# Shaping a minibinder for a Micrococcaceae helix-turn-helix transcriptional regulator

The target regulator, or possibly one domain of it: MKVKDPAMLRRWRRQENLSQKQLGFLVNRSQTTIHLLETGRMAKLSEELAIALAVRLKQPWDELFELEDSEKLSRRGRGRKRAAPAPGRSAVAAAERTGAPSVRDGSRS

The starting 93-residue minibinder: KEDEYDEEFEEDEYELLEEFLRRLRSKGGFDRDQRIQMMKLMLEDIRILQRYMRMMEKKGKASKSMKRLLREYKSNYRSYSRILRRELKKEEQ

The two are predicted to dock like this:
Amino acid sequence: MKVKDPAMLRRWRRQENLSQKQLGFLVNRSQTTIHLLETGRMAKLSEELAIALAVRLKQPWDELFELEDSEKLSRRGRGRKRAAPAPGRSAVAAAERTGAPSVRDGSRS
Amino acid sequence: KEDEYDEEFEEDEYELLEEFLRRLRSKGGFDRDQRIQMMKLMLEDIRILQRYMRMMEKKGKASKSMKRLLREYKSNYRSYSRILRRELKKEEQ
Repeated sequence: MKVKDPAMLRRWRRQENLSQKQLGFLVNRSQTTIHLLETGRMAKLSEELAIALAVRLKQPWDELFELEDSEKLSRRGRGRKRAAPAPGRSAVAAAERTGAPSVRDGSRS
Repeated sequence: KEDEYDEEFEEDEYELLEEFLRRLRSKGGFDRDQRIQMMKLMLEDIRILQRYMRMMEKKGKASKSMKRLLREYKSNYRSYSRILRRELKKEEQ
């Protein structure tokens, strides 16, 4: 998986009032890993890390990340259709009543 | 039984975990309030992952990555809960 916009990743972290170290701790990664993702120096990450970040930052994973070209070819449709296998719209966002069922916005975002 | 998890620490285990926590604090670790906040967030994330995984399991679509992540989160939460409870007792002294 690949980070769509490193600057947005940083903005969502700051909106959650988390330091890079705190976010890394919560997703079981180093501060350095978070820093590299947020500066664009590390564009690629595992599905596990992508799910963890989406859950913690309360964003659908397809707002933050996208499948790489090789992943897209082997997971065409299924991988993208599972763009929010993480708790859709984040279950925290669902718990916060992000509301509408269905993937109307999720398919775009 | 939840309390038994918190009281599971022995004196020797306490010292080993204390050294681990000291390394985190000394090299950019977290203060007490941050650790309490982090534990609350970890529990929240565990609940979210559990709910979503249960929904996906009913549909036969549970992800291995999600199961692995949930197992890791529960393990981390248990370990950090023990560390934090020990730290709070230490501060009362």

The target site offers hydrophobic side chains, including Phe25, Leu26, Ile51, Ala52 and Val55, alongside polar Gln22 and Asn28, acidic Glu47 and Glu48, and basic Arg56. The binder meets it mainly with helices 2 and 3. Every structure and outcome here is computed, not measured.

Each variant is compared with the working design, the best so far. Residues belong to the binder unless marked as the target's.

## 1. K1D/L69A

Lys1 has no steady target contact, while Leu69 in helix 3 rests on target Ile51 and Ala52. Would the binder bind better or worse after K1D/L69A?

Worse, the prediction says, so the starting design stays. The binder sits differently, with Ala69 only grazing target Ile51. Since Asp1 makes no lasting contact either, lost hydrophobic packing at 69 is the likely cause.

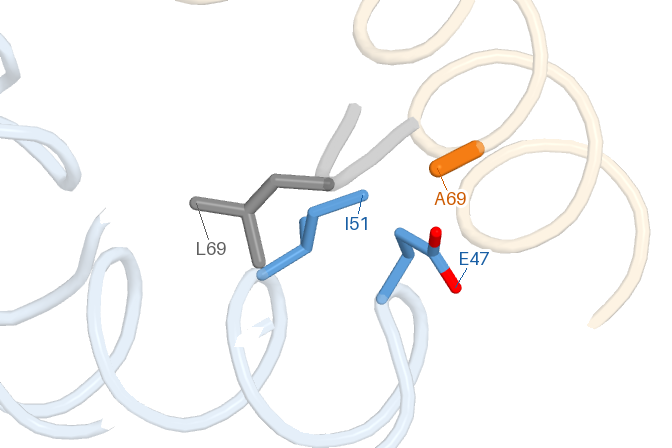
L69A beside target Glu47 and Ile51, with the old side chain gray, the new one orange and target residues blue. The close-ups each come from a single predicted structure, whose polar contacts are dashed; the description keeps to bonds found in a majority of the models.

## 2. L41I/I48L

In helix 2, Leu41 lies against target Leu26 and Arg56, and Ile48 against target Val55 and Ala91. Is binding better after L41I/I48L, or not?

Not: it is predicted to be far worse, with no reliable binding pose, and both changes are dropped. They only move a side-chain branch, which suggests that shape matters at one or both positions.

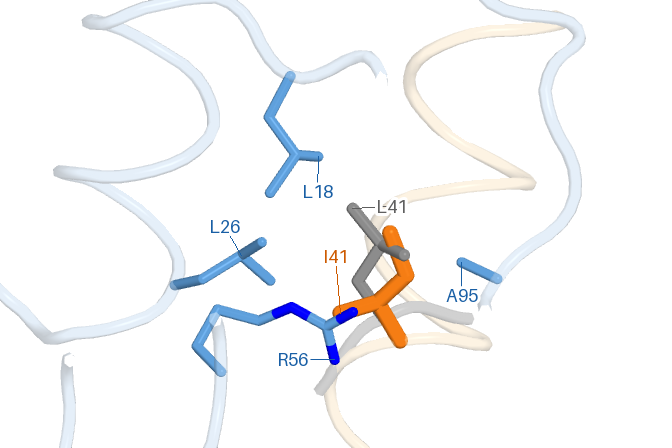
L41I among target Leu18, Leu26 and Arg56.

## 3. F20E/L21Q/Q37E

Phe20 and Leu21 in helix 1 have no steady target partner, and Gln37 in helix 2 brushes target Gln22. Is F20E/L21Q/Q37E a gain, a loss, or a wash?

A predicted gain, and this becomes the working design. None of the new side chains holds the target, but the pose shifts: Glu72 gains a hydrogen bond to target Asn28, while Gly28 loses its backbone bond to target Lys21. The benefit seems indirect.

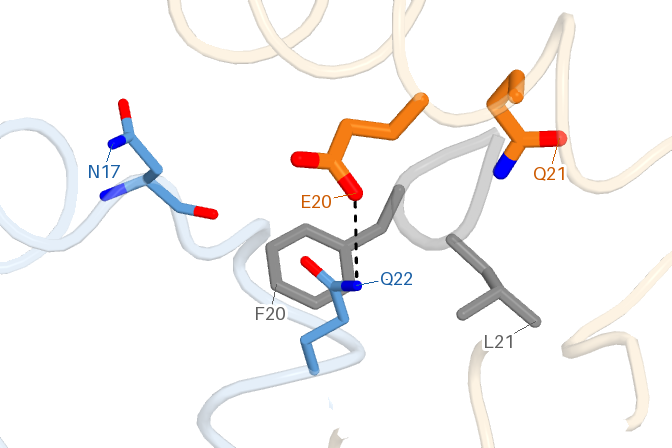
F20E/L21Q with target Asn17 and Gln22.

## 4. F9Y/D12S

Phe9, in a loop, leans on target Arg41; Asp12 in helix 1 has no regular contact. After F9Y/D12S, would the binder bind better or worse?

Neither, it is expected to be similar, and the working design stands. The pose shifts and neither new residue engages the target, so that contact at 9 appears dispensable.

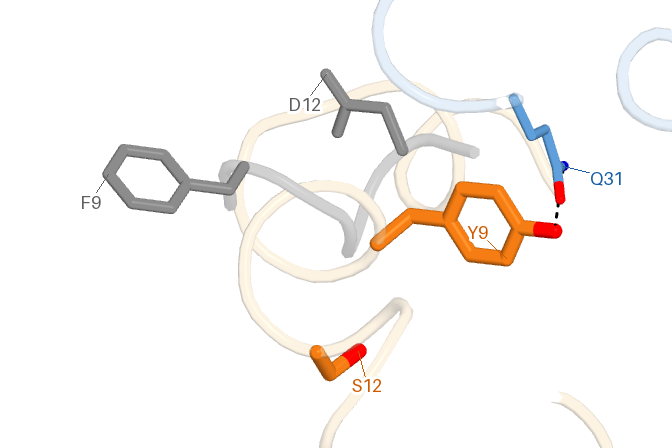
F9Y/D12S with target Gln31.

## 5. D12R/D45E/S65R

Asp12 lies off the interface. Asp45 in helix 2 touches target Val55 and salt-bridges target Arg56, and Ser65 in helix 3 hydrogen-bonds to target Glu47. Does D12R/D45E/S65R improve binding, or not?

It does not. Predicted binding is far worse, without a dependable pose, and the variant is discarded. A longer acid may misalign the salt bridge, or arginine may crowd the space serine filled.

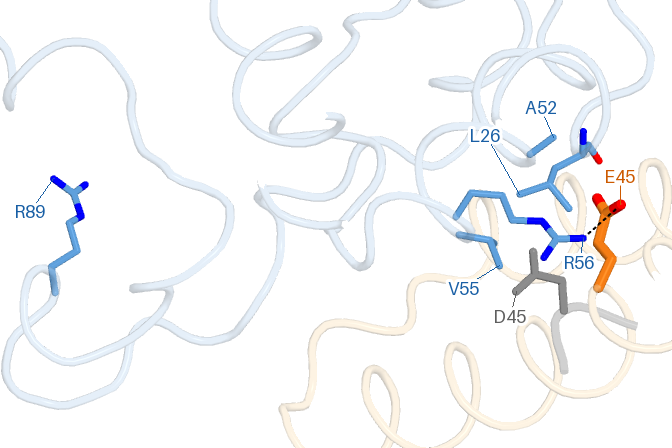
D45E near target Leu26, Val55 and Arg56.

## 6. L49R/M55Y/K59D

Along helix 2, Leu49 contacts target Val55, Met55 has no steady partner, and Lys59 skims target Arg108. A quick check on L49R/M55Y/K59D: gain, loss, or wash?

A large computed loss, leaving the pose uncertain, so nothing is kept. Putting a charge against hydrophobic target Val55 is a plausible cause, though it is not isolated here.

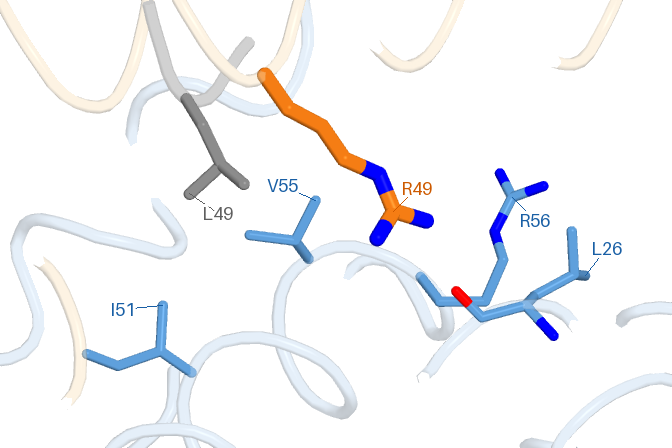
L49R with target Ile51, Val55 and Arg56.

## 7. D12E/L41I/M56Q

Asp12 is free of the target, Leu41 meets target Leu26 and Arg56, and Met56 in helix 2 meets target Val103. Should we expect better or worse binding from D12E/L41I/M56Q?

Neither: the prediction is similar, and the working design remains. In a different pose, Ile41 keeps both partners, while Glu12 and Gln56 have none. Isoleucine can thus be tolerated at 41, which points suspicion at I48L in variant 2.

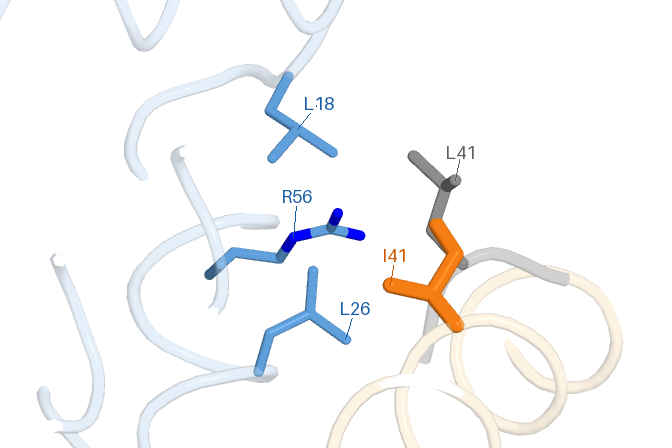
L41I beside target Leu18, Leu26 and Arg56.

## 8. L41I/L69H/E72D

Leu41 covers target Leu26 and Arg56, and Leu69 covers target Ile51 and Ala52. Glu72 in helix 3 bonds to target Asn28, near the like charge of target Glu48. Is binding better with L41I/L69H/E72D, or not?

No, it is modelled as far worse, with no trustworthy pose, and we set it aside. Polar histidine probably suits the hydrophobic patch poorly, although shortening the acid at 72 could contribute.

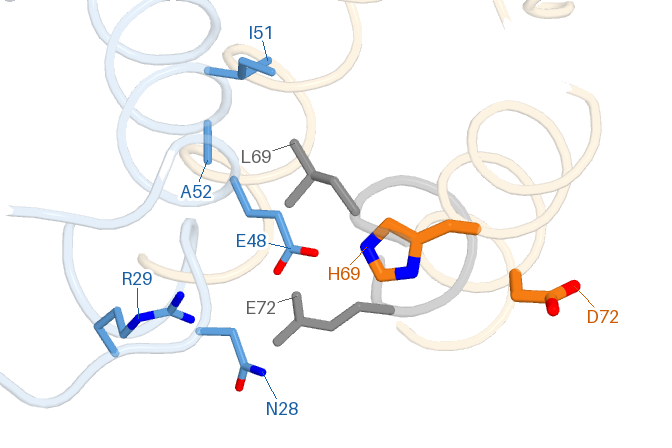
L69H/E72D with target Asn28, Glu48, Ile51 and Ala52.

## 9. M38I/Y52R/Y73K

In helix 2, Met38 sits on target Gln22 and Phe25, while Tyr52 currently lacks a steady contact. Tyr73 in helix 3 hydrogen-bonds to the backbone of target Leu26 and touches target Ala52. Gain, loss, or wash for M38I/Y52R/Y73K?

A large predicted loss, with no convincing pose, and all three are dropped. Lysine is unlikely to reproduce tyrosine's ring packing and precisely placed hydroxyl, but the other changes may share the blame.

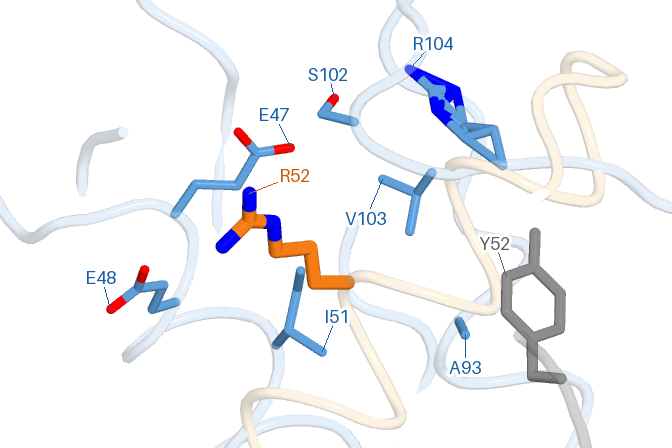
Y52R with target Glu47, Glu48 and Ile51.

## 10. F30M/Q34E

Loop residue Phe30 lies across target Lys21, Gln22 and Phe25, and Gln34 in helix 2 just reaches target Gln22. Would the binder do better or worse after F30M/Q34E?

Better, by prediction, and both enter the working design. Met30 keeps target Lys21 and Phe25, and Glu34 hydrogen-bonds to target Gln22. As the pose shifts, Met38, Ile48 and Tyr52 pick up target Leu18, Val92 and Ala86, respectively. A carboxylate readily accepts a hydrogen bond from an amide, which may help alongside the added packing.

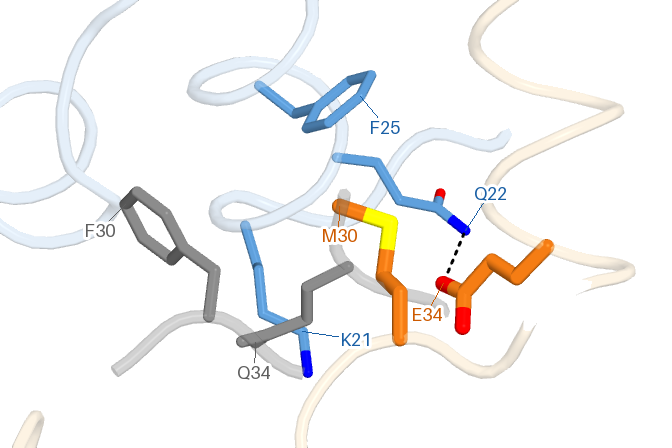
F30M/Q34E with target Lys21, Gln22 and Phe25.

## 11. S65G/M66N/L69M

On helix 3, Ser65 bonds to target Glu47, Met66 grazes target Ile51, and Leu69 covers target Ile51 and Ala52. Is S65G/M66N/L69M an improvement, or not?

Not: computed binding is far worse, and none is retained. Gly65 and Asn66 make only glancing contacts, and Met69 rests on target Glu48 instead. Asn76 gains a bond to target Asn28, but this apparently cannot offset the lost packing and serine bond. Glycine may also loosen the helix.

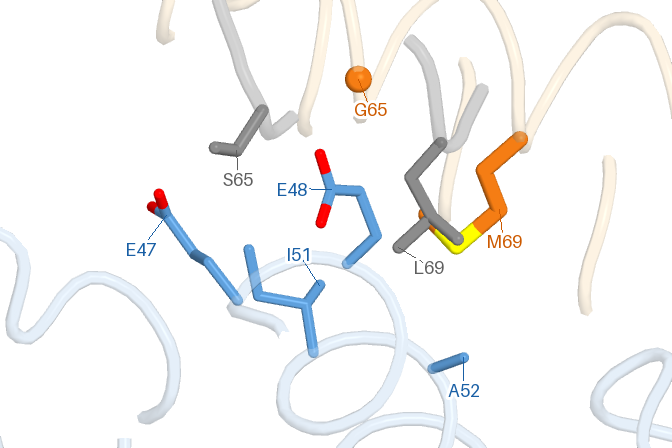
S65G/L69M with target Glu47, Glu48, Ile51 and Ala52.

## 12. E44T/D45N/Y73L

Glu44 and Asp45 in helix 2 both salt-bridge target Arg56, while Tyr73 bonds to the backbone of target Leu26. What of E44T/D45N/Y73L: gain, loss, or wash?

A large modelled loss, with no settled pose, so the working design holds. Both negative charges and the tyrosine hydroxyl disappear together, and any of these losses could be responsible.

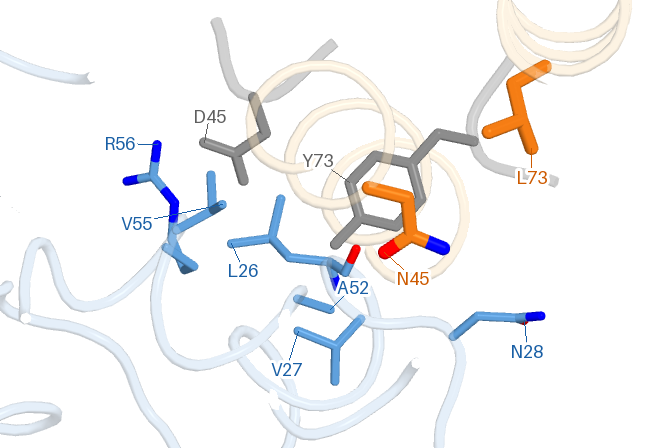
D45N/Y73L with target Leu26, Ala52, Val55 and Arg56.

## 13. E13R/R47H/M56Q

Glu13 in helix 1 salt-bridges target Arg41. In helix 2, Arg47 has no steady partner and Met56 now touches target Pro85. Would binding be better or worse after E13R/R47H/M56Q?

Neither, it is predicted to be similar, and the changes are not adopted. The pose shifts and none of the new residues holds a contact, suggesting that the lost interactions are peripheral.

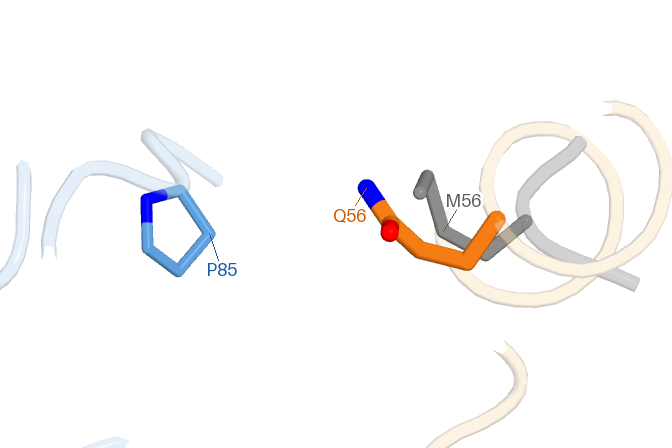
M56Q with target Pro85.

## 14. F9Q/E34K/E44Y

Phe9 brushes target Arg41, Glu34 bonds to target Gln22, and Glu44 pairs with target Arg56. Does the binder bind better after F9Q/E34K/E44Y, or not?

No, the prediction is far worse, without a credible pose, and the variant is rejected. Position 9 tolerates losing its contact in variant 4, so replacing the two acids is the likelier problem.

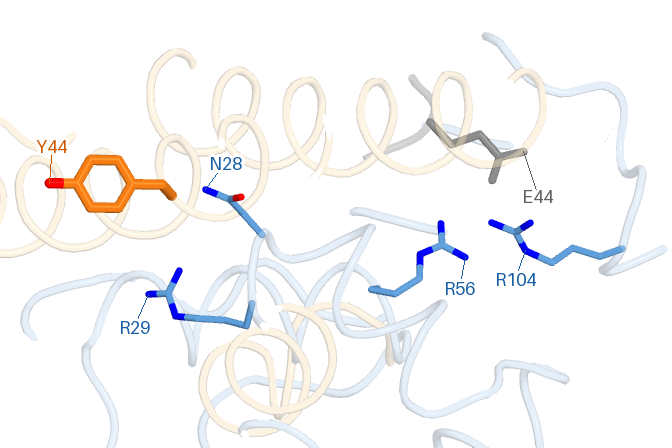
E44Y with target Asn28, Arg29, Arg56 and Arg104.

## 15. M38I/Y52R/Y80W

Met38 spans target Leu18, Gln22, Phe25 and Leu26. Tyr52 now lies along target Pro85, Ala86, Pro87 and Ala91, and Tyr80 in helix 3 meets target Phe25. Is M38I/Y52R/Y80W a gain, a loss, or a wash?

A predicted loss, and it is not carried forward. Ile38 keeps only target Gln22 and Leu26, Arg52 grazes target Val55, and Trp80 still meets target Phe25. Branched isoleucine may lack methionine's reach. A pose survives here, unlike in variant 9, which hints that Y73K does harm there.

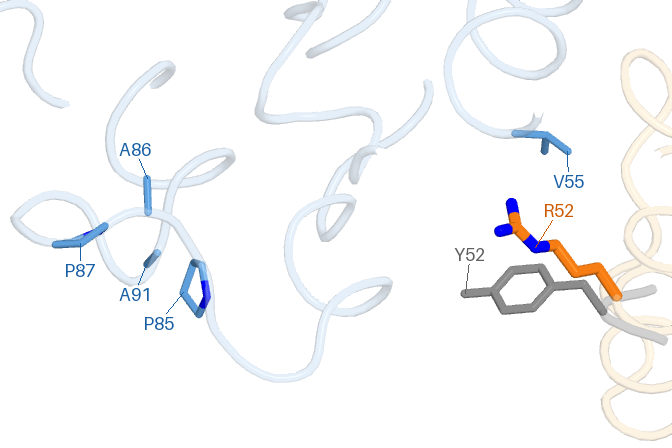
Y52R with target Val55, Pro85, Ala86, Pro87 and Ala91.

## 16. Y5Q/Y52I/Y73E

Loop residue Tyr5 has no steady contact, Tyr52 lies on the target's prolines and alanines, and Tyr73 meets target Leu26 and Ala52. Would the binder fare better or worse with Y5Q/Y52I/Y73E?

Far worse, as computed, with no reliable pose, so we keep the working design. Every variant replacing Tyr73 has lost its pose. That suggests its ring and hydroxyl matter, although it is never changed alone.

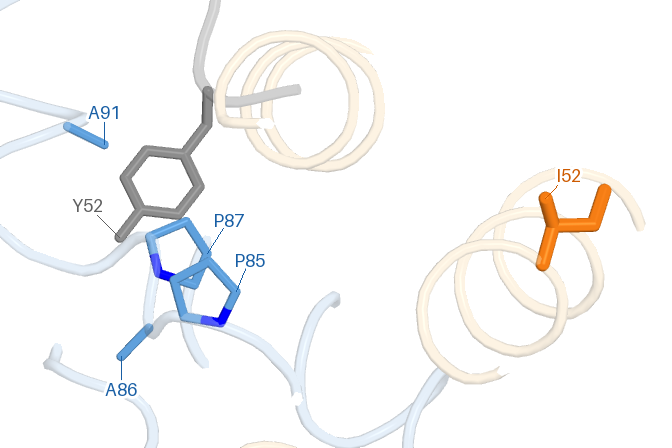
Y52I with target Pro85, Ala86, Pro87 and Ala91.

## 17. Y52R/K61Y/E72T

Tyr52 has those same partners, and loop residue Lys61 skims target Ala83. Glu72 bonds to target Asn28 but sits near target Glu48. Is binding better after Y52R/K61Y/E72T, or not?

Better, yes, in the prediction, and all three join the working design. Arg52 rests against target Glu96, Tyr61 has no steady contact, and Thr72 nestles against target Asn28, to which Asn76 now hydrogen-bonds. Removing the repulsion at 72 is a plausible reason, since E72D retains the charge. Y52R also appears in two losing variants, so it cannot simply take the credit.

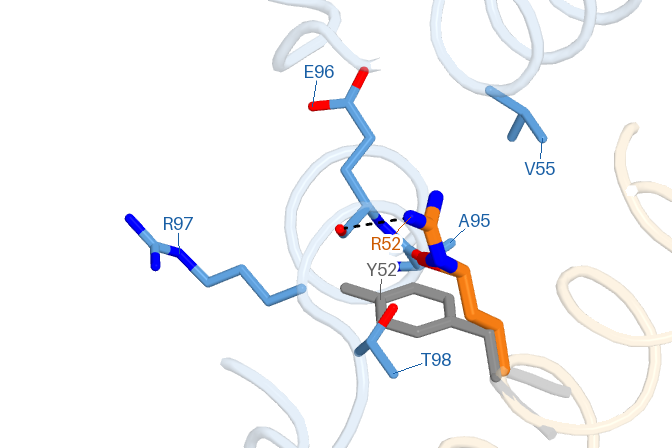
Y52R with target Val55, Ala95 and Glu96.

## What this target wants

Variant 17 is the best overall and is predicted to bind far better than the start, with a confidently modelled interface. It carries F20E/L21Q/F30M/Q34E/Q37E/Y52R/K61Y/E72T.

Its sequence: KEDEYDEEFEEDEYELLEEEQRRLRSKGGMDRDERIEMMKLMLEDIRILQRRMRMMEKKGYASKSMKRLLRTYKSNYRSYSRILRRELKKEEQ

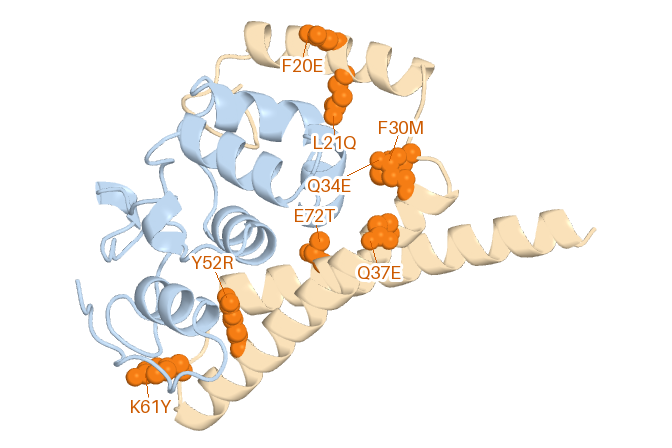
The final complex, with the target pale blue, the binder pale orange and side chains that differ from the start as orange spheres.

Because changes always come in groups, lessons about single positions are inferences. The predictions favor a closely fitted hydrophobic face: Met30, Met38, Met42 and Tyr80 around target Phe25, leucine or isoleucine at 41 on target Leu26, Ile48 on target Val55, and Leu69 on target Ile51 and Ala52.

Around that face, they favor Glu44 and Asp45 paired with target Arg56, and Tyr73 bonded to the backbone of target Leu26. Glu34, Ser65 and the unvaried Arg68 meet target Gln22, Glu47 and Glu48, respectively, while neutral Thr72 and Asn76 suit target Asn28.

The predictions argue against replacing Tyr73 or Leu69, removing the acids facing target Arg56, or placing arginine at 49 or 65. Even conservative changes such as I48L and D45E deserve caution, whereas the contacts at 9, 13 and 56 appear expendable.